Substitutions in a minibinder against a betaproteobacterial adenylate kinase

The binder covers a largely nonpolar surface of adenylate kinase from Betaproteobacteria, formed by the target's amino terminus, the edge of its sheet, and the neighbouring helices and loops. Several charged side chains and exposed backbone groups border this patch. All structures and binding effects described here are computed, and none has been measured.

Target sequence: MRVLVTGAAGSGTSTLGEALAQRWGVRFLEADAYFWLPTQPPFSAKREPAERKALLVQALEGHGSSVVAGSVIAWGPEIEDTFDLVVFLYVSTEVRLQRLKQREETLFGQANPAFLEWASQYDAGPPEGRSLAKHNAWLAARQCPVVRLVGDHPVTELLSRLVGPLSHTSFGMG

Starting binder sequence: SLTPEEMELQILLNVFAELDKTIFLEGDYSEELKRNIEKAFKLIIRKFPEAKKTAEKMFEYYKSKQ

Co-folded model of the target and the binder:
């Protein structure tokens, strides 16, 4: 089974995706590790589209079940249609920016203003960018189930909603 | 502890329950949510025939609320 955990920058996709893969006992893959060349500084040069697709396809075929975190929009149907389940994370712009600023200050000593401005545009942004409107259109086109996890919740709570014990309440479910 | 294969089934059953909870508790009866819960049901039945009775009980409960 192949699961995608996706959402905006600062929504916690890597954190939840890694926790899910660890609890499930499967491989965890970052989409950005295939999208970008391993440059210094990071995120400076894009990998060729055919190459990033081939590398991710190969990584997915070489294993059983997997969790992928990040965005695969416009990678082509071989990748975009390969998932059995999509988990979409949404948190408010304010929460995402606070998380991103803190992470950048920790990693680089300061936050990049251009990056934070770009990240701030997700909710109201145009459909041609990495925006909520573009994600919603992409999610609506999925043939697999899509689950949305909304709000600023601890990763342990979000994880329990995906892998926790089922209720034994009415109708004998669980 | 569950094997990775047993955990797959638990994930899919939890996804079904999460979609059902969103529809029922939050009052979101959108066609998107209805399609997703049906897709989750069909996926469980296809991948885990041994879970068919459990999935059918969950789906009957979902349908009884429509």
């Amino acid at each position: 089974m192949r699961v995608l955990v996706t959402g905006a920058a600062g929504s916690g996709t890597s954190t939840l995706g890694e926790a899910l893969a660890q609890r499930w006992g499967v491989r965890f893959l970052e989409a950005d590790a295939y999208f970008w060349l391993p440059t210094q500084p990071p995120f400076s040069a894009k990998r060729e589209p055919a190459e990033r697709k081939a590398l991710l396809v190969q990584a997915l075929e070489g294993h059983g079940s997997s969790v992928v975190a990040g965005s695969v929009i416009a990678w082509g149907p071989e990748i975009e249609d390969t998932f059995d389940l999509v988990v979409f994370l949404y948190v408010s712009t304010e929460v995402r920016l606070q998380r991103l600023k803190q992470r950048e200050e920790t990693l680089f000593g300061q936050a990049n203003p251009a990056f934070l401005e770009w990240a701030s545009q997700y909710d109201a942004g145009p459909p041609e960018g990495r925006s909520l409107a573009k994600h919603n259109a992409w999610l609506a086109a999925r043939q697999c189930p899509v689950v949305r996890l909304v709000g600023d919740h601890p990763v342990t709570e979000l994880l329990s909603r995906l892998v926790g014990p089922l209720s034994h309440t009415s109708f004998g479910m669980g | 502890s569950l094997t990775p294969e047993e955990m797959e089934l638990q994930i899919l059953l939890n996804v079904f329950a999460e979609l059902d909870k969103t529809i029922f508790l939050e009052g979101d009866y959108s066609e998107e949510l209805k399609r997703n819960i049906e897709k989750a049901f069909k996926l469980i039945i296809r991948k885990f025939p041994e879970a068919k009775k459990t999935a059918e009980k969950m789906f009957e409960y979902y349908k009884s609320k429509q």

The binder has 66 residues and three helices. Its first helix runs across target residues M1, W24, L85, V147 and L162 to L166. The second lies along target residues R142 to R148, and the third reaches target F171. Each mutant is made from, and compared with, the working design, meaning the best design up to that point. Substitutions are always in the binder.

The pair P4I and K39R, compared with the starting design, produces tighter predicted binding. At the start of the first helix, I4 keeps the backbone hydrogen bond to target W24 and adds contact with G25. In the second helix, R39 does what lysine did, hydrogen bonding to the backbone of target R142 and lying against Q143, C144 and P145. Binder I11 and V15 also gain contact with target L20 and V147, respectively. Closer nonpolar packing may explain the gain, although this mutant alone cannot separate the two substitutions. Both enter the working design.

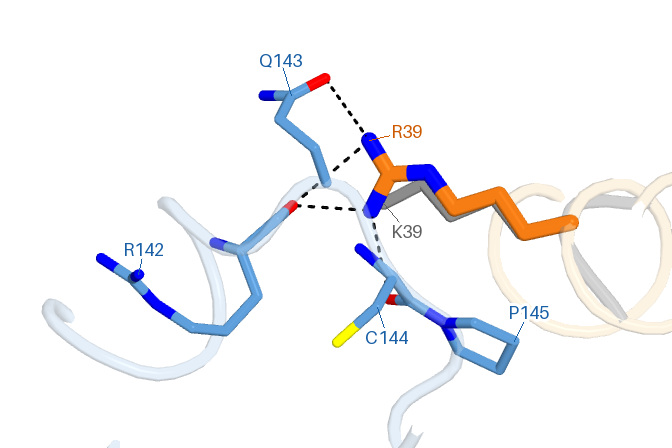
K39R beside target R142, Q143, C144 and P145, with the old side chain in gray, the new one in orange and target residues in blue. Here and below, any dashes link polar atoms that lie close in one sampled model; only those that persist from model to model count as bonds in the text.

The binder carrying I11L is predicted to match the working design in binding the target. In the first helix, isoleucine sits among target M1, L20, W24 and V163. Leucine gives up L20 but reaches L85 and L162, so this hydrophobic site seems to accept either shape. I11 stays.

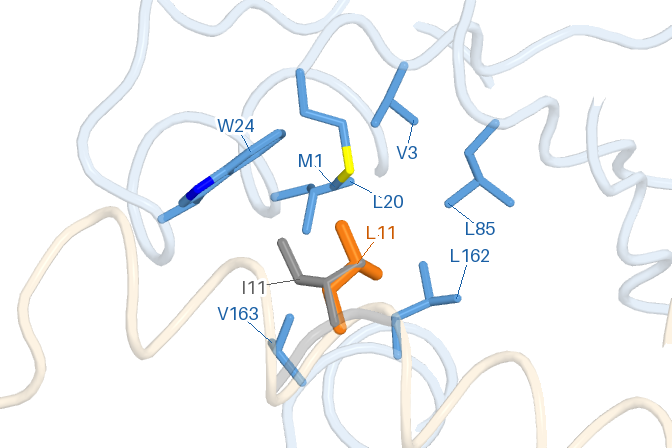
I11L among target M1, V3, L20, W24, L85, L162 and V163.

With L19M and R35K, the modelled complex appears less stable than that of the working design. L19, late in the first helix, rests on target V147, whereas methionine moves to P145. Position 35 in the second helix makes no lasting target contact as either residue. Loss of the V147 contact is the likelier cause, though R35K cannot be excluded. Neither substitution is kept.

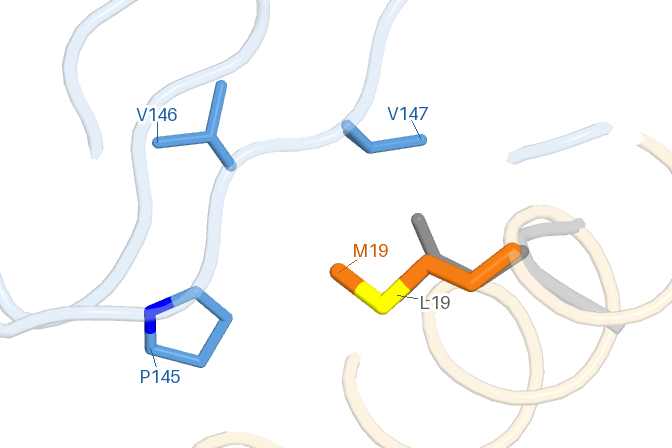
L19M near target P145, V146 and V147.

The K47R mutant's predicted affinity is seemingly the same as that of the working design. Both long, basic side chains reach from the second helix to target M1, and the guanidinium group finds no additional partner. K47 is retained.

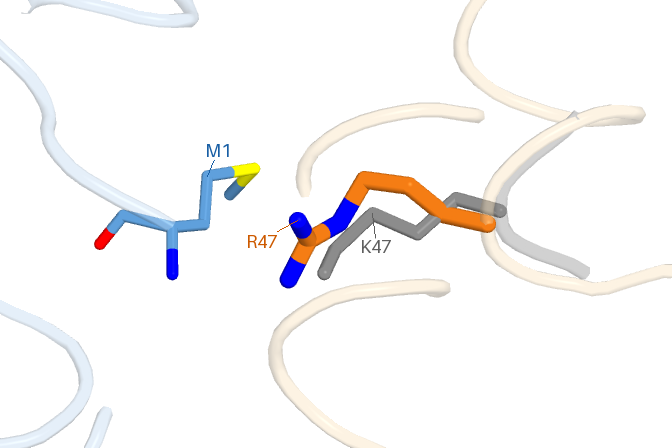
K47R next to target M1.

For N14Q with K21R, the computed interface is likely worse than that of the working design. N14, midway along the first helix, hydrogen bonds to the backbone of target G164 and touches L162, V163 and L166. Glutamine still contacts target R161 to G164 but loses the bond and L166. Binder Q10 also loses its bond to G164, while binder L13 and E18 leave target L166 and V147. Position 21 remains a positive charge close to target R161. The extra methylene at 14 plausibly upsets a closely spaced arrangement, but it is not tested alone. Both substitutions are dropped.

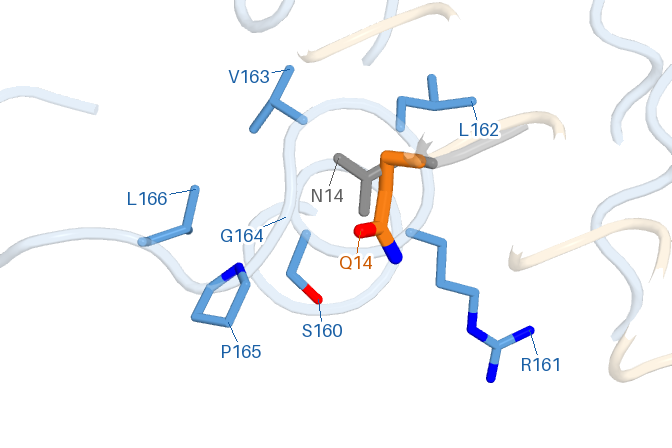
N14Q beside target residues S160 to L166.

The L13E mutant is expected to lose a great deal of affinity. Leucine in the first helix covers target L166, while glutamate leaves it and lies against F171. A carboxylate is probably a poor partner for these nonpolar side chains, and a new salt bridge from binder R46 to target D84 does not make up the loss. L13 stays.

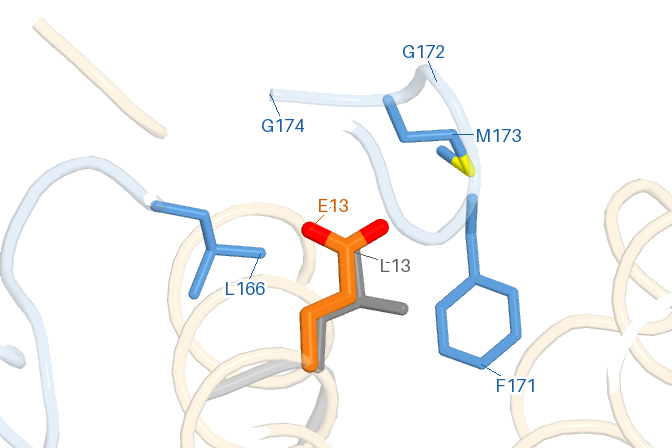
L13E with target L166, F171, G172, M173 and G174.

Introducing A17F and R39A produces looser predicted binding than the working design. Position 17 in the first helix touches target F171 as either alanine or phenylalanine, so the ring adds no new partner. A39 retains only target P145, giving up the bond to the R142 backbone and contact with Q143 and C144. That loss is the more evident explanation, although the ring may contribute. The pair is discarded.

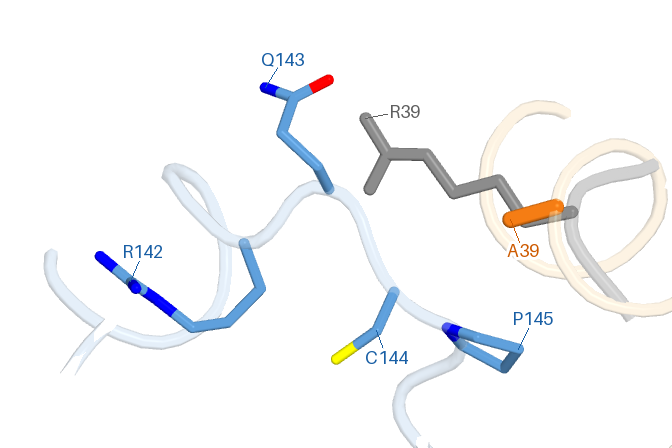
R39A beside target R142, Q143, C144 and P145.

A binder carrying R39T and L43M falls far below the working design in predicted binding. Threonine touches target C144 and P145 but appears too short to reach Q143 or the R142 backbone. One turn further on, M43 keeps leucine's contact with target P145 and adds D84, while binder I11 loses target L20. A short residue at 39 again accompanies a loss, though again with a second substitution present. Neither is adopted.

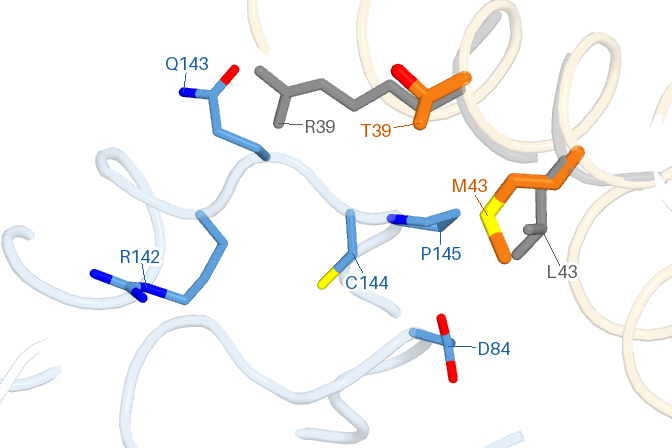
R39T and L43M with target D84 and R142 to P145.

With R39K, the modelled complex appears as stable as that of the working design. Lysine preserves the bond to the backbone of target R142 and the contacts from Q143 to P145. Either long side chain with a terminal hydrogen bond donor seems to serve. Because this mutant differs from the starting design only by P4I, it also points to I4 as the main source of the earlier gain. R39 remains.

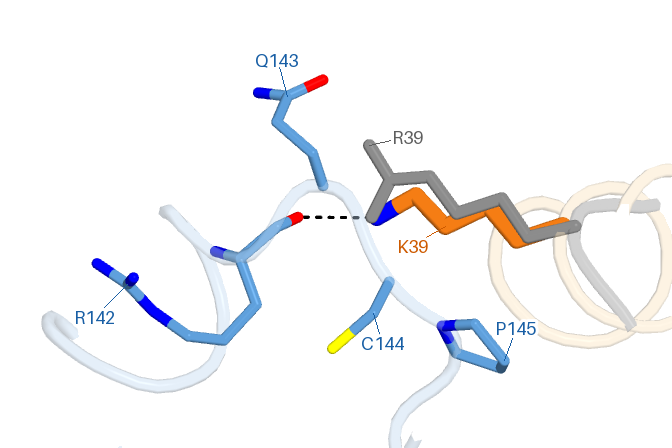
R39K alongside target R142, Q143, C144 and P145.

The predicted affinity of the L19V mutant is seemingly lower than that of the working design. The shorter valine loses target V147 and finds no stable replacement. Binder I11 also loses target L20, and binder A40 and L43 leave target P145, although binder N14 gains a bond to the backbone of target L162. Together with the methionine mutant, this suggests that leucine has the reach and shape to meet V147. L19 is kept.

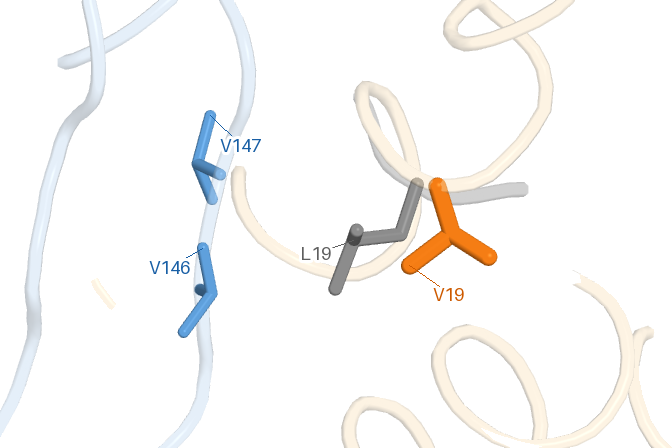
L19V near target V146 and V147.

For Y61Q, the computed interface is likely equal to that of the working design. Tyrosine in the third helix lies against target F171 and G172, and glutamine makes no persistent contact. Binder T54 picks up F171, so either the ring contributes little or this new contact compensates. Y61 stays.

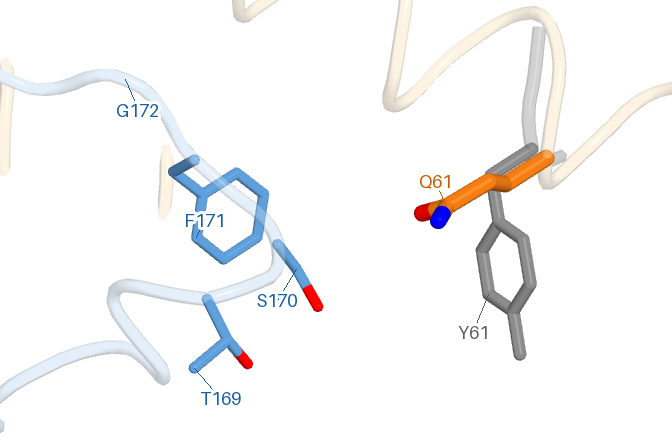
Y61Q with target T169, S170, F171 and G172.

The N36S mutant is expected to gain affinity for the target. Like asparagine, serine in the second helix touches target P145 and V146 and hydrogen bonds to the V146 backbone. Binder Y29 gains contact with target R148, while binder V15 and L43 lose target V147 and P145, respectively. A smaller side chain making the same bond may let the helix sit more comfortably against the strand, but the contacts alone do not settle the reason. S36 joins I4 and R39 in the working design.

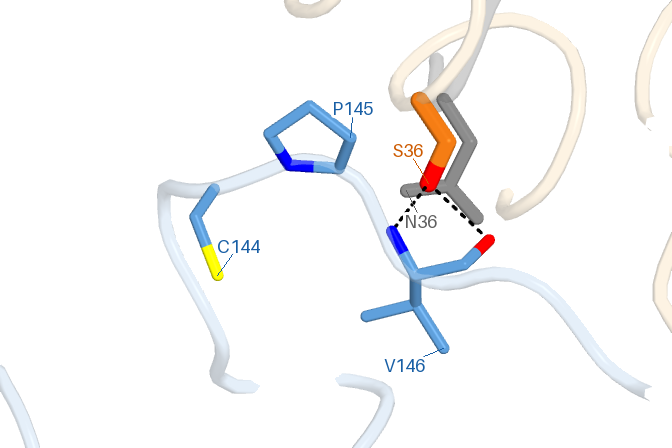
N36S against target C144, P145 and V146.

Y29N produces predicted binding equivalent to that of the updated working design. From the loop between the first two helices, tyrosine hydrogen bonds to target N136 and leans on R148. Asparagine does neither, so these peripheral contacts appear dispensable and are unlikely to explain the benefit of S36. Y29 is retained.

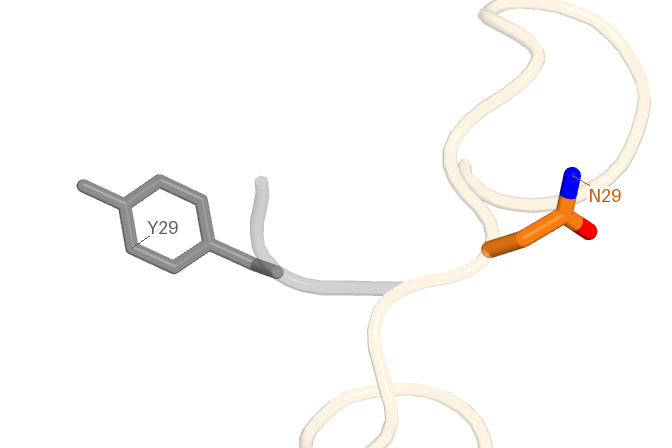
Y29N with the old binder laid onto the new pose, where no target residue is close enough to be drawn.

The binder carrying E8F and E18P is predicted to underperform the working design by a wide margin. Both positions lie in the first helix. F8 keeps target M1 and W24 and adds V3, D84 and L85, but loses glutamate's hydrogen bond to S65. P18 gives up target V147, L149 and R161 altogether. The binder shifts on the target, with new contacts from binder I4, E5 and Q10, while binder I11 and L12 leave target M1 and binder N14 leaves target R161. Proline lacks the amide hydrogen that a helix needs, and the bulky ring may displace its neighbours, so either could be responsible. Both are rejected.

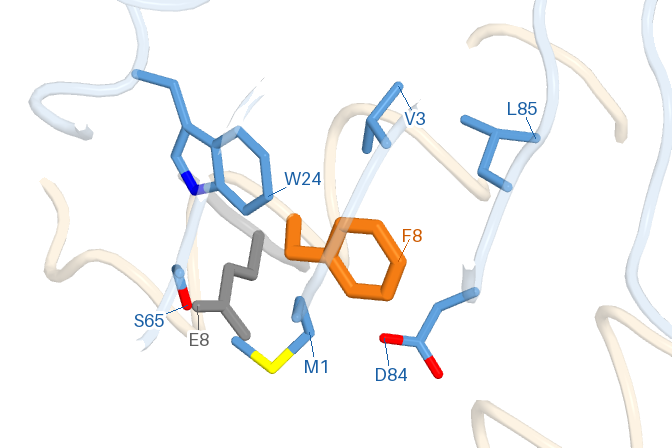
E8F among target M1, V3, W24, S65, D84 and L85.

With E32W and A40L in the second helix, the modelled complex appears less stable than that of the working design. Tryptophan replaces a salt bridge to target R148 with packing against V146 and R148. Leucine at 40 touches only target P145, as alanine did. Binder V15 regains target V147 and binder E18 forms a salt bridge with target R161, without offsetting the loss. The missing charge pair at 32 or crowding at 40 could account for the result. Neither substitution is carried forward.

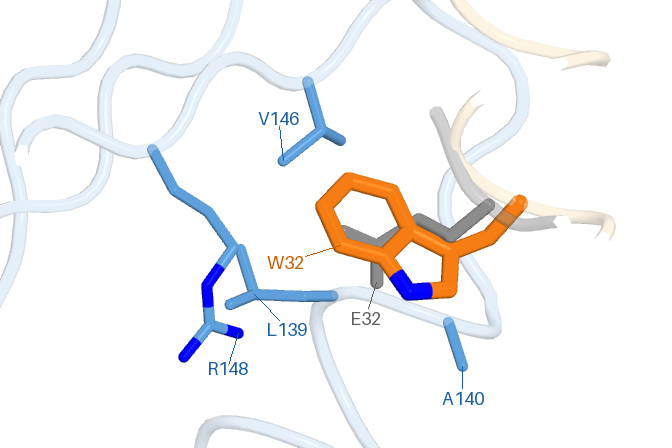
E32W near target L139, A140, V146 and R148.

The mutant combining Y29K and L33M seemingly has the same predicted affinity as the working design. K29 loses tyrosine's contacts with target N136 and R148, as asparagine did. Position 33 in the second helix only grazes the target, at V146 with leucine and also at R148 with methionine. Binder V15 gains target V147, and binder S36 loses its packing against target V146. This edge of the site again looks tolerant, and the working design is unchanged.

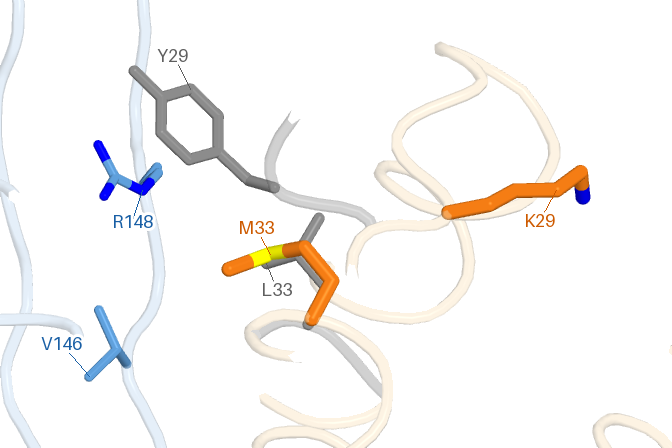
Y29K and L33M near target V146 and R148, with the old binder laid onto the new pose.

For M7Y with S36A, the computed interface is likely far worse than that of the working design. The mutant has no reliable placement on the target, so its contacts cannot be interpreted. In the working design, M7 in the first helix fits against target R23, W24 and V163, and S36 bonds to the backbone of target V146. A rigid ring may not fit where methionine does, and alanine has no hydroxyl to offer, but their effects cannot be separated. M7 and S36 stay.

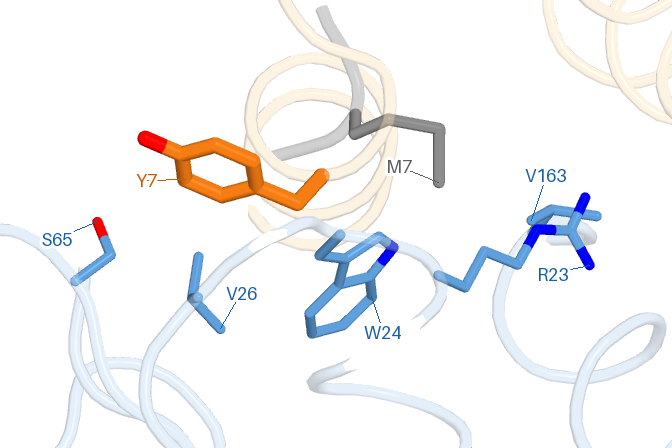
M7Y with target R23, W24, V26, S65 and V163.

The Q10R mutant is expected to keep the affinity of the working design. In the first helix, arginine exchanges glutamine's bond to the backbone of target G164 for contact with V163. Binder N14 loses that same target residue, while binder V15 gains target V147 and binder E18 pairs with target R161. The bond from position 10 thus seems replaceable. Q10 remains.

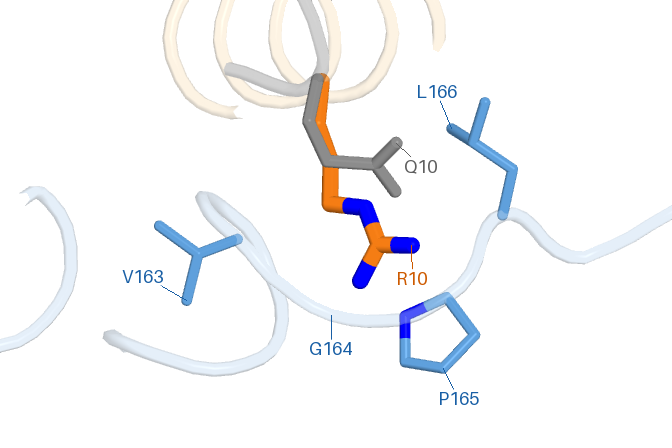
Q10R beside target V163, G164, P165 and L166.

L13A produces looser predicted binding than the working design. Like glutamate, alanine loses target L166 and touches F171. Binder S36 also loses packing against target V146, although binder E18 pairs with target R161 and binder L43 reaches target D84. Since an uncharged replacement also carries a cost, leucine's cover of L166 probably matters in itself, with charge perhaps explaining the larger penalty for glutamate. L13 is kept.

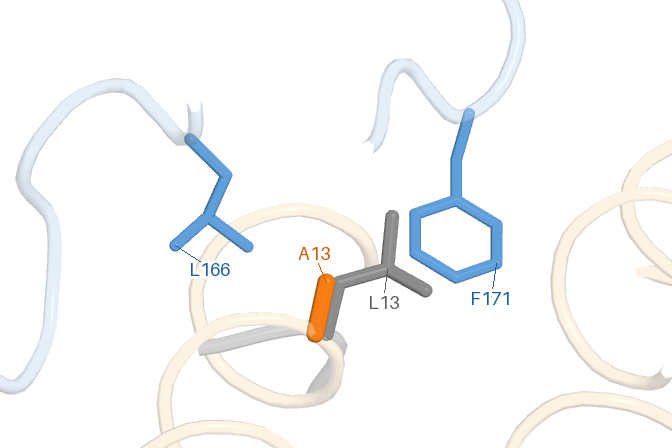
L13A near target L166 and F171.

The best design overall carries P4I, N36S and K39R. It is predicted to bind far better than the starting design, and its interface is modelled with confidence.

Final binder sequence: SLTIEEMELQILLNVFAELDKTIFLEGDYSEELKRSIERAFKLIIRKFPEAKKTAEKMFEYYKSKQ

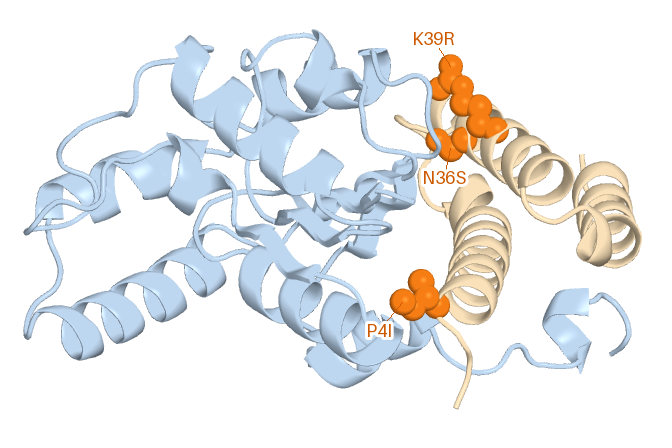
The whole final complex, with the target in pale blue, the binder in pale orange and the side chains that differ from the start as orange spheres.

Against this target, the predictions favor a first helix that presents aliphatic side chains to the nonpolar patch. The clearest cases are leucine at binder position 13 for target L166 and leucine at 19 for target V147. Isoleucine is preferred to proline at 4, beside target W24, and either isoleucine or leucine suits 11. Polar residues appear most useful where their length matches an exposed backbone group: serine at 36 for target V146 and, on evidence that includes paired substitutions, asparagine at 14 for target G164 and arginine or lysine at 39 for target R142. M7, E8, E18, E32 and A40 in the binder are reasonable to preserve, although each is changed only in a pair.

The predictions weigh against a negative charge at binder position 13 and against shorter side chains at 13 or 19. Less directly, they disfavor short residues at 39, proline in the middle of the first helix, and added bulk at 7, 8, 32 or 40. Positions 10, 29, 33, 47 and 61 tolerate the substitutions tried, with no predicted gain.